A binder for this site must cover exposed hydrophobic side chains on a largely helical surface while accommodating the charged groups that lie among them. Burying the former is favorable, but stripping water from the latter is costly unless a polar partner takes its place. The target is a DUF3791 domain-containing protein from Schaedlerella, possibly a single domain of it, and the binder is a nanobody. All structures and binding outcomes described here come from computation rather than measurement.

Target sequence: MSKREQLMEYITQDVVAFLAEDRQLDFAEAMRIFYTSETYERILDEETGLYLEGAAYIYDILTTELDHGGLTQPEY

Starting nanobody: QVQLVESGGGLVQPRGSLRLSCAASGFISDFQFVSWYRQAPGKEREMVSTILIRTGRTNYSDSVKGRFTISRDNAKNTVYLHMNSLKPEDTAVYYCNAFKRGENPWGQGTQVTVSS

The predicted pose of the binder on its target:
């Protein structure tokens, strides 16, 4: 497992735990929300450098995304 | 869409063991995680265990922690649930569910019955 992959796993683990606790979700549901989020897509893009950030920072981004209306449909 | 087929359910005595299998028609390695759920008569479906396919990291509900073990075999496109120390309250239909963005299939379920 690469260093980048290890860092992404640590972020995912903490962000999903924060989400599950804060919104009273089971682990699988919290994971599904995270993996379908725009926040996750931005972390996958190495050029953003987000995989180098702390989980609390990423969770703030995720929370902002979810609170701003949830579903943002990508335009064509 | 990938199809999932559960097997390995059956009738077992208390403190017995079973191994459930969730066989995928495609590559299990394409999914982020696979979960086992269960549903007893008159109850809501509940998560039992989850495995992250890439890393093998596992999570368990408190009701099964220490008794059940989830594992994967990517070469066989199969996820397993090893159930030990079974109790009557484990009686349920067990379903597997796999997740990746855009695809979240469920299996048909396999019955586990723990008699007294």
């Amino acid at each position: 497992m690469s260093k980048r992959e290890q860092l992404m796993e640590y972020i995912t683990q903490d962000v999903v735990a924060f989400l599950a606790e804060d919104r009273q979700l089971d682990f699988a549901e919290a994971m599904r929300i995270f993996y379908t989020s725009e926040t996750y897509e931005r972390i996958l893009d190495e050029e953003t450098g987000l995989y180098l950030e702390g989980a609390a920072y990423i969770y703030d981004i995720l929370t902002t995304e979810l609170d701003h209306g949830g579903l943002t449909q990508p335009e064509y | 869409q990938v199809q999932l087929v559960e097997s390995g359910g059956g009738l077992v005595q208390p403190r017995g063991s079973l191994r459930l299998s969730c066989a995928a028609s495609g590559f299990i390695s394409d999914f982020q995680f696979v979960s086992w759920y269960r549903q007893a008569p008159g109850k809501e479906r509940e998560m039992v265990s989850t495995i992250l396919i890439r890393t093998g990291r596992t999570n368990y509900s408190d009701s099964v922690k220490g008794r059940f073990t989830i594992s994967r075999d990517n070469a066989k496109n199969t996820v397993y649930l090893h159930m030990n120390s079974l109790k009557p309250e484990d009686t349920a239909v067990y379903y597997c569910n796999a997740f990746k963005r855009g695809e979240n299939p469920w299996g048909q379920g396999t019955q586990v019955t723990v008699s007294s």

Residues are numbered sequentially along each chain, not by an antibody scheme. In the starting model, the binder's F33 in CDR1 lies against target A28, M31, R32 and Y35. CDR2 reaches target E5, E9, Q13, F27 and M31, while CDR3 meets R32, Y35, T36 and E41. Each mutant is made from, and compared with, the parent sequence, meaning the best design so far. Mutations always refer to the binder.

The mutant T55->S, in CDR2, is predicted to bind more tightly. Threonine rests against target E9, whereas serine donates a hydrogen bond to it, and the binder's framework residue M47 gains contact with target F27. Removing the methyl group probably frees the hydroxyl to face the carboxylate. S55 joins the parent sequence.

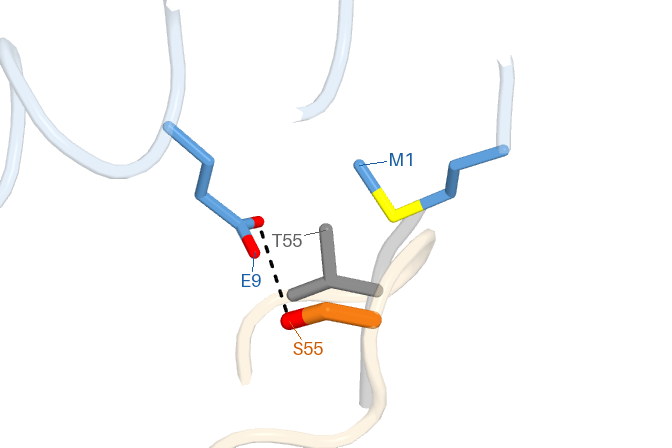
T55->S beside target M1 and E9, with the old side chain in gray, the new one in orange and target residues in blue. The close-ups each come from a single predicted structure, whose polar contacts are dashed; only those that persist from model to model count as bonds in the text.

In CDR3, R101->W is predicted to impair binding severely. Arginine lies along target E41, forms a salt bridge with it and donates a hydrogen bond to the backbone of target Y35. With tryptophan, the complex cannot be modelled reliably. A broad, rigid ring may fit poorly where a flexible chain lay, and the mutation is dropped.

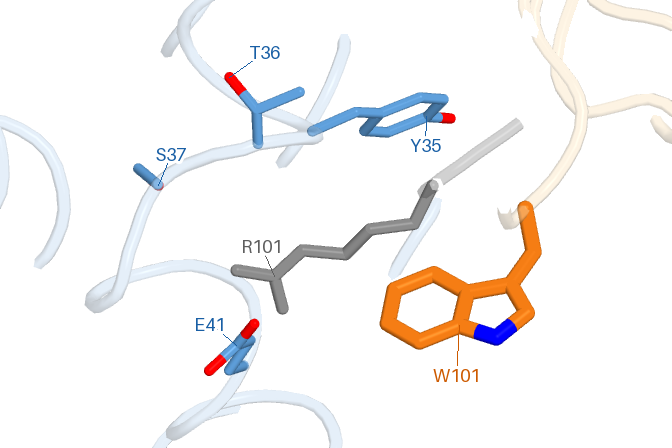
R101->W with target Y35, T36, S37 and E41.

Together, R54->L in CDR2 and F99->W in CDR3 leave predicted binding about the same. Leucine trades a salt bridge with target E5 for nonpolar contact with M1 and E5, while tryptophan covers target R32, Y35 and T36 just as phenylalanine does. Nearby contacts shift, and the binder's R101 loses its backbone hydrogen bond. The mutations may each be neutral or may offset one another; neither is kept.

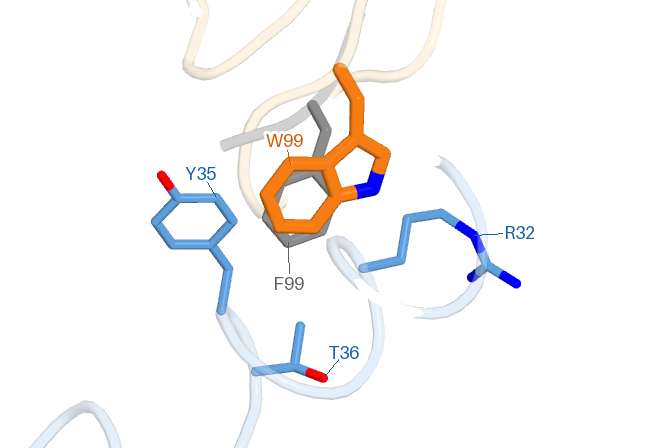
F99->W with target R32, Y35 and T36.

The mutant carrying L52->I in CDR2 and R101->Y is predicted to bind far worse. In the parent sequence, L52 touches target E9, F27 and M31, and R101 pairs with target E41. No dependable arrangement emerges for the mutant. A ring at 101 is again a plausible cause, but isoleucine's branching near the backbone could also contribute. Both are discarded.

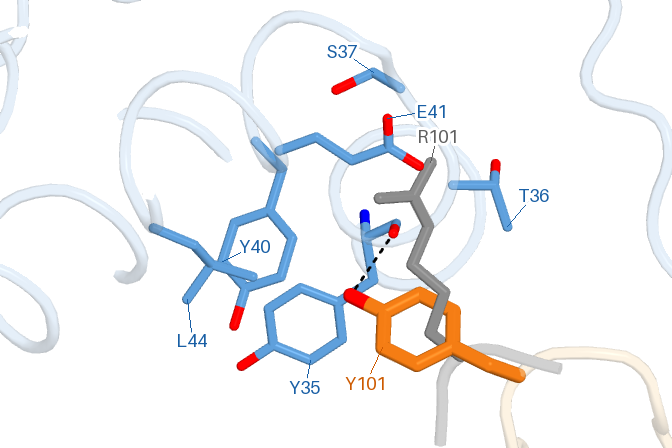
R101->Y with target Y35, T36, S37, Y40, E41 and L44.

With S55->N, the nanobody is predicted to bind more weakly. The hydrogen bond to target E9 disappears, and asparagine only grazes that residue. An amide can donate hydrogen bonds too, so the difficulty is probably geometric: the longer side chain holds its donor in a different place. Serine stays.

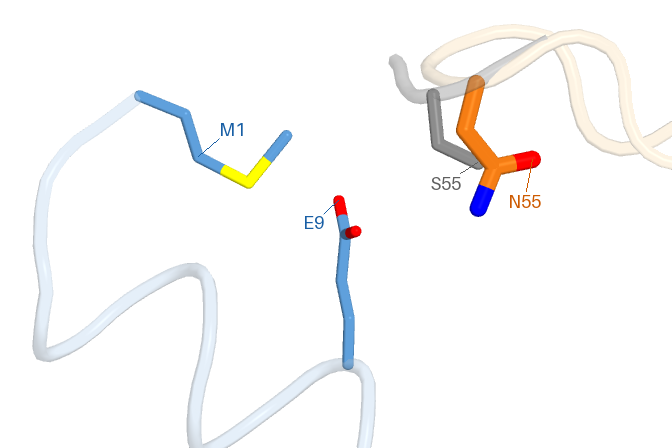
S55->N with target M1 and E9.

A large loss of binding is predicted for N104->Y, in CDR3. Asparagine makes only marginal contact with target R32, yet replacing it leaves the nanobody without a well-defined position on the target. That slight contact does not explain so large an effect, although a bulky ring might crowd R32 or disturb the loop. The mutation is rejected.

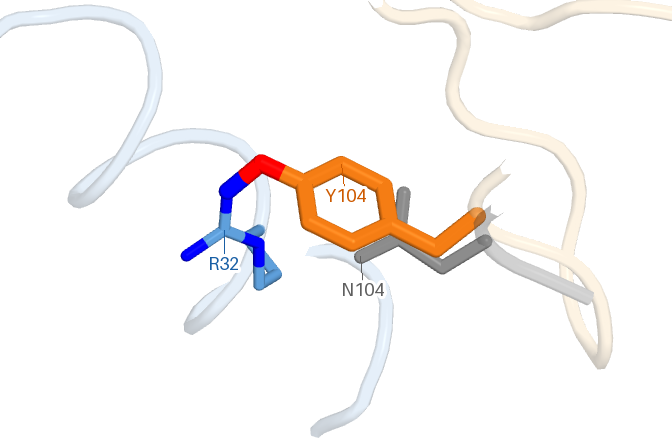
N104->Y beside target R32.

R101->L is predicted to impair binding. Leucine touches target T36 but gives up arginine's interactions with E41 and the backbone of Y35. In this mutant, the new nonpolar contact apparently falls short of replacing them, and the parent sequence retains arginine.

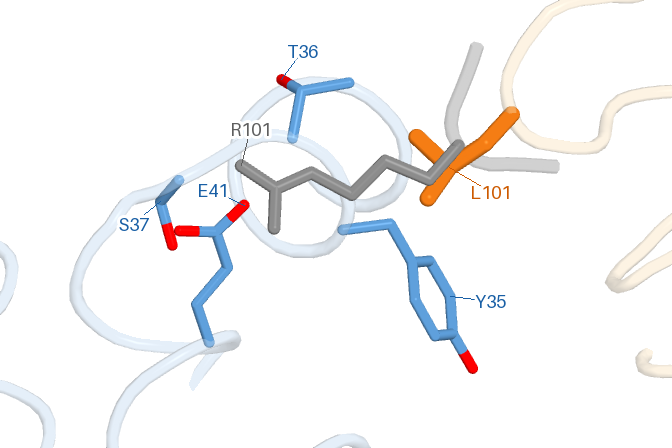
R101->L with target Y35, T36, S37 and E41.

Predicted binding is essentially unchanged by R54->Q. The salt bridge with target E5 is lost, and glutamine finds no lasting partner. Together with the earlier leucine mutant, this suggests that the ion pair contributes little, as is common when water competes for both charges. R54 remains.

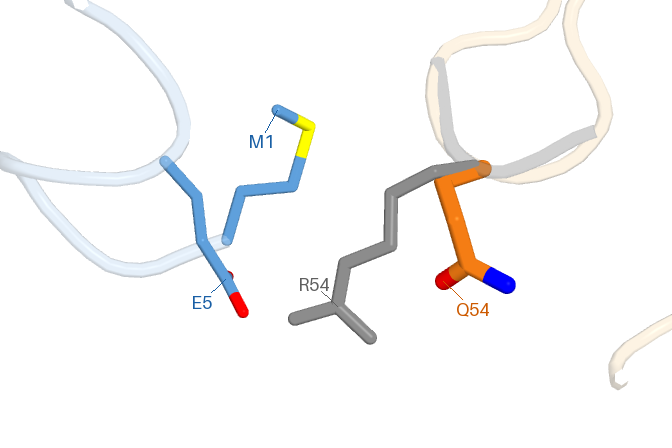
R54->Q with target M1 and E5.

The CDR2 mutation R57->F is predicted to improve binding. Arginine lies against target Q13 and hydrogen-bonds to it; phenylalanine gives up that bond but contacts both Q13 and F27. The binder's S55 also settles against target E9, while L52 loses touch with target F27. Covering nonpolar surface here seems to be worth more than the hydrogen bond. F57 is carried forward alongside S55.

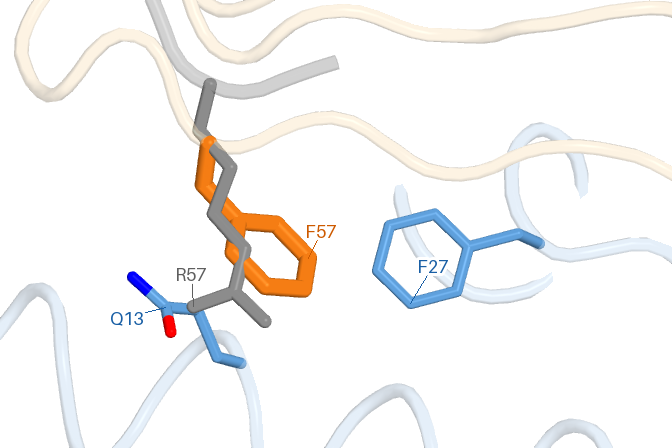
R57->F with target Q13 and F27.

When L52->N is combined with R101->L, the mutant is predicted to bind much more weakly. The parent sequence has L52 against target M31 and R101 against T36 and E41, but the mutant has no reliable placement. Leucine at 101 was less damaging on its own, which hints that a polar amide beside M31 adds a penalty, though the parent sequence has changed since then. Neither mutation is kept.

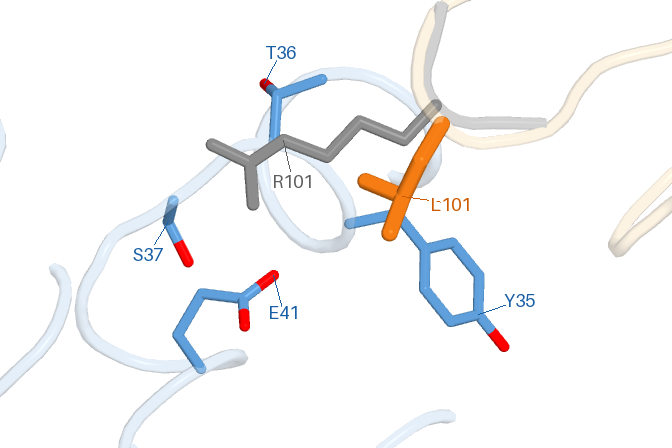
R101->L with target Y35, T36, S37 and E41, the mutant being laid onto the earlier design's pose.

The pair F33->D in CDR1 and T50->I in CDR2 is predicted to bind far worse. F33 normally covers target A28, M31, R32 and Y35, and T50 touches target F27; the mutant yields no trustworthy complex. Aspartate would put a charge against a largely nonpolar patch, a likely cost even with R32 nearby, but its effect cannot be separated from that of isoleucine. Both are dropped.

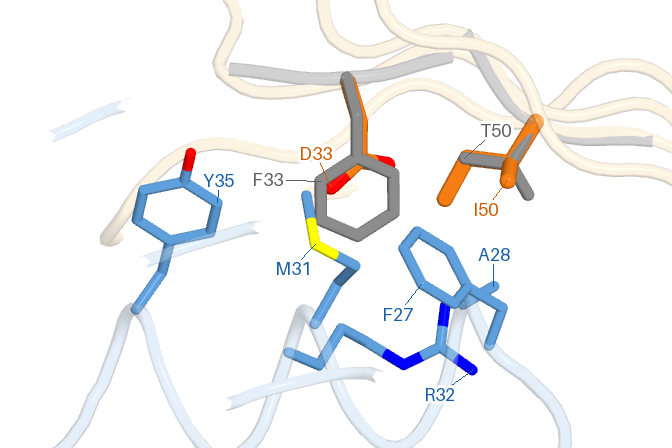
F33->D and T50->I with target F27, A28, M31, R32 and Y35, the mutant being laid onto the earlier design's pose.

Tighter binding is predicted for S35->A in CDR1 together with N104->S. Alanine, like the serine it replaces, only brushes target A28. At 104, however, serine forms a hydrogen bond with target R32, which asparagine scarcely reached, and the binder's T50 shifts from target F27 to A28 and M31. The new bond is an appealing explanation, but a less polar residue at 35 may also help, and neither mutation is tested alone. Both enter the parent sequence.

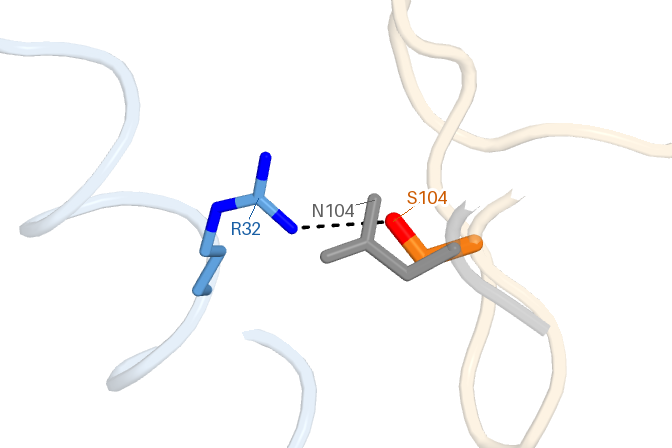
N104->S beside target R32.

N97->P, in CDR3, is predicted to weaken binding greatly. Asparagine hydrogen-bonds to target R32, whereas proline makes no persistent contact. The binder's framework residue Y37 also loses its bond to R32, and R101 loses its hold on target T36. Because proline restricts the backbone and lacks an amide hydrogen, these wider losses may reflect a distorted loop. N97 is retained.

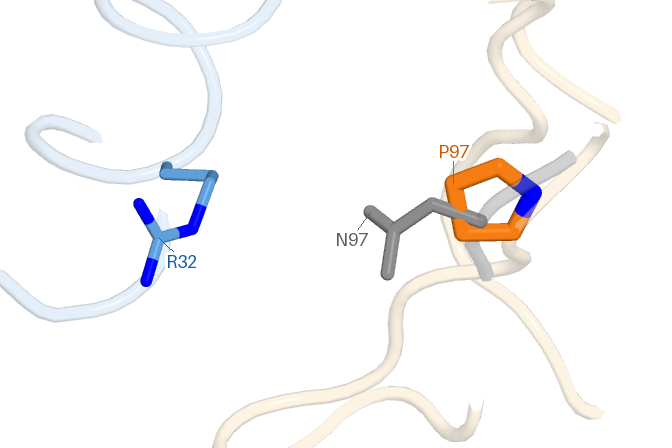
N97->P beside target R32.

The mutant R101->I is predicted to bind about as well as the parent sequence. Isoleucine leans against target Y35, giving up the salt bridge with E41 and the hydrogen bond to the T36 backbone. The binder's Y37 also releases target R32, and F99 leaves T36. The salt bridge thus appears dispensable in this background. The contacts do not make clear why isoleucine is tolerated when leucine, in an earlier parent sequence, was not. Arginine stays.

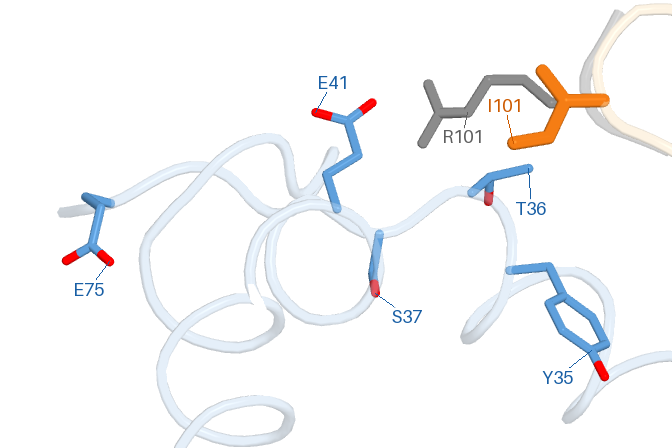
R101->I with target Y35, T36, S37, E41 and E75.

R101->K makes no appreciable difference to predicted binding. Lysine preserves the salt bridge with target E41 but loses the contacts with T36, including the backbone hydrogen bond. Arginine's particular bonding pattern therefore seems unnecessary, although lysine offers no gain and is not adopted.

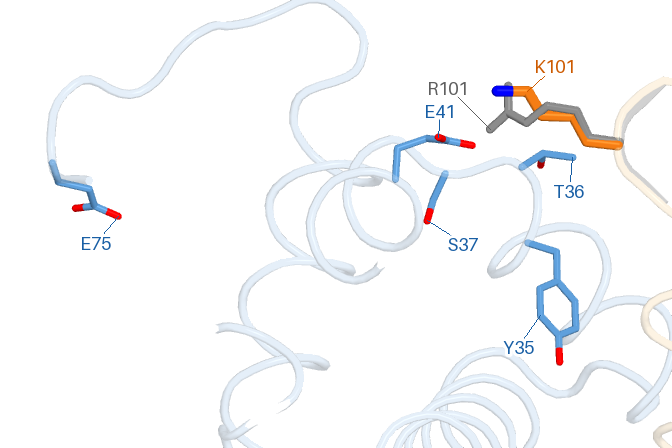
R101->K with target Y35, T36, S37, E41 and E75.

With F99->R, the nanobody is predicted to bind far more weakly. Phenylalanine lies against target R32 and T36, and the arginine mutant cannot be placed with confidence. It would bring a positive charge up to R32 and remove a ring, a feature that the tolerated tryptophan mutant preserved. F99 is kept.

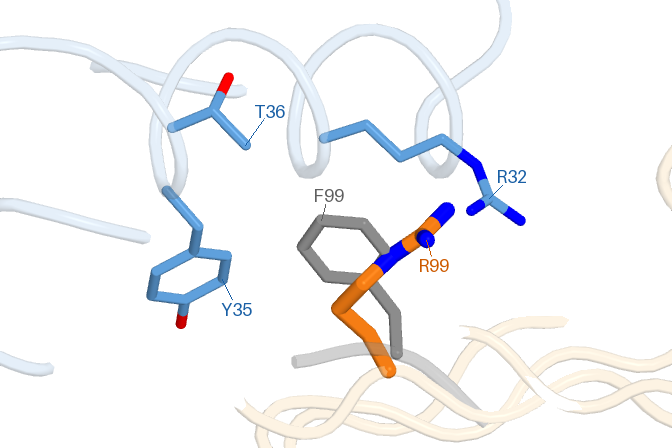
F99->R with target R32, Y35 and T36, the mutant being laid onto the earlier design's pose.

F33->Y is predicted to make binding worse. Tyrosine still contacts target M31 and Y35, and it forms hydrogen bonds with R32 and the backbone of A28 where phenylalanine simply lay against them. Meanwhile, the binder's S104 loses its bond to R32. New hydrogen bonds need not be a net gain: burying the hydroxyl and disturbing a neighbor may cost more than they return. Phenylalanine remains.

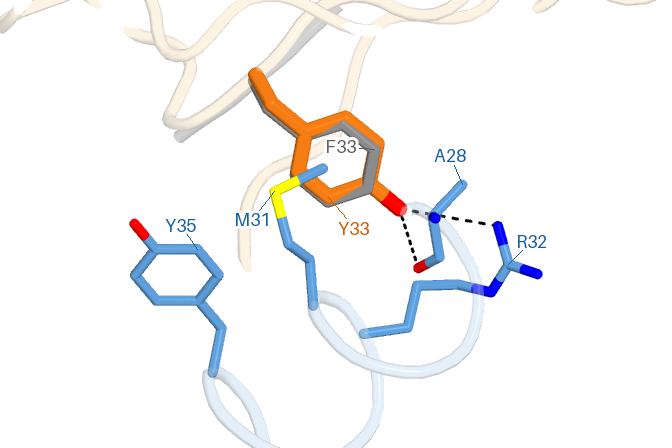
F33->Y with target A28, M31, R32 and Y35.

Combining F33->A with S55->N is predicted to impair binding drastically, and no convincing complex forms in the model. Alanine removes the ring that covers target A28, M31, R32 and Y35, while asparagine replaces the serine bonded to target E9. Asparagine alone caused a smaller setback in an earlier parent sequence, so losing the ring probably adds to the damage. Both mutations are rejected.

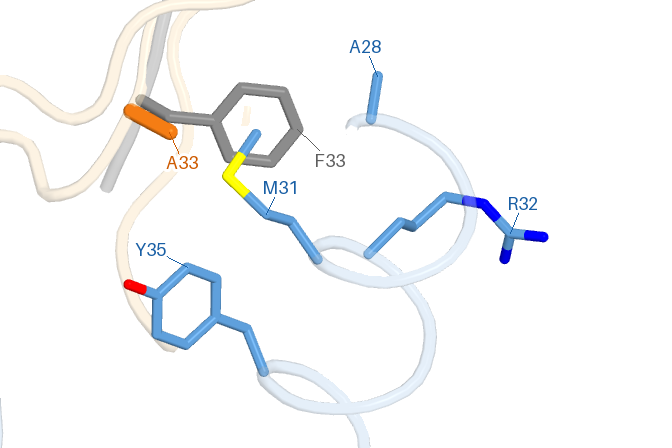
F33->A with target A28, M31, R32 and Y35.

For F57->L, predicted binding stays about level. Leucine keeps contact with target Q13 and exchanges F27 for E9 and Y10. Elsewhere, the binder's R101 gains a hydrogen bond to the backbone of target Y35, and Y37 loses its bond to R32. Position 57 seems to reward hydrophobic character without requiring an aromatic ring. The parent sequence keeps F57.

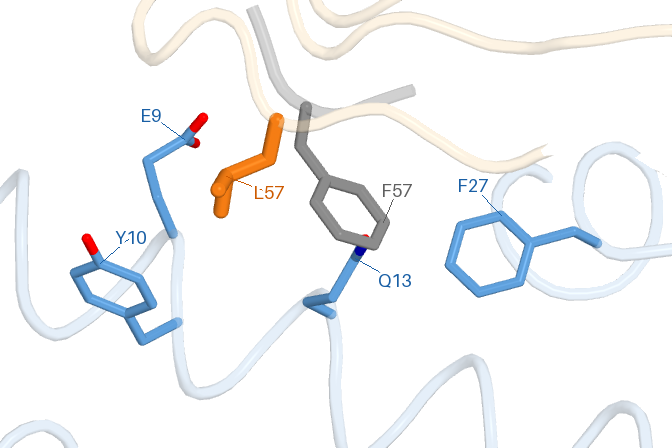
F57->L with target E9, Y10, Q13 and F27.

The best design overall carries S35->A, T55->S, R57->F and N104->S. It is predicted to bind far better than the starting nanobody, and its interface is modelled with confidence.

Final nanobody: QVQLVESGGGLVQPRGSLRLSCAASGFISDFQFVAWYRQAPGKEREMVSTILIRSGFTNYSDSVKGRFTISRDNAKNTVYLHMNSLKPEDTAVYYCNAFKRGESPWGQGTQVTVSS

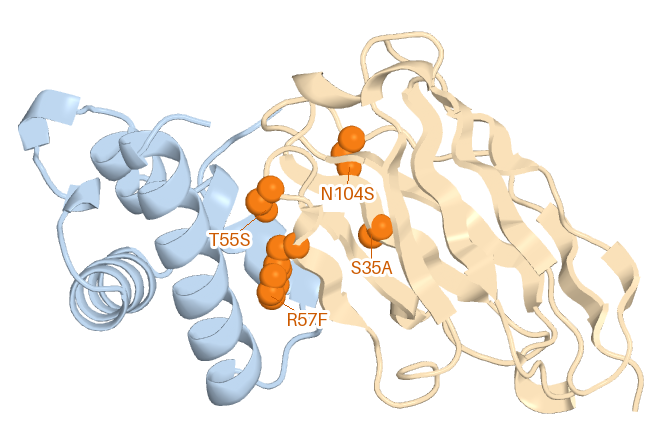
The whole final complex, with the target in pale blue, the binder in pale orange and side chains that differ from the start as orange spheres.

The predictions favor a binder that covers the target's F27, A28, M31 and Y35 with mostly nonpolar side chains. Phenylalanine at binder position 33 is central, flanked by M47, T50 and L52, and even adding a hydroxyl to it is unfavorable. Position 57, near target Q13, suits a hydrophobic residue such as phenylalanine or leucine. Position 99 appears to suit an aromatic ring against target R32 and T36, and disfavors arginine.

The favored polar contacts are closely fitted. Serine at binder position 55 serves target E9 better than threonine or asparagine, and target R32 is met by hydrogen bonds from the binder's Y37, N97 and S104, the last favored in combination with A35. Proline at 97 and tyrosine at 104 are best avoided. Individual salt bridges seem to matter less: position 54 can give up its charge, and position 101 accepts arginine, lysine or isoleucine, although leucine and large aromatic rings there are associated with weaker predicted binding.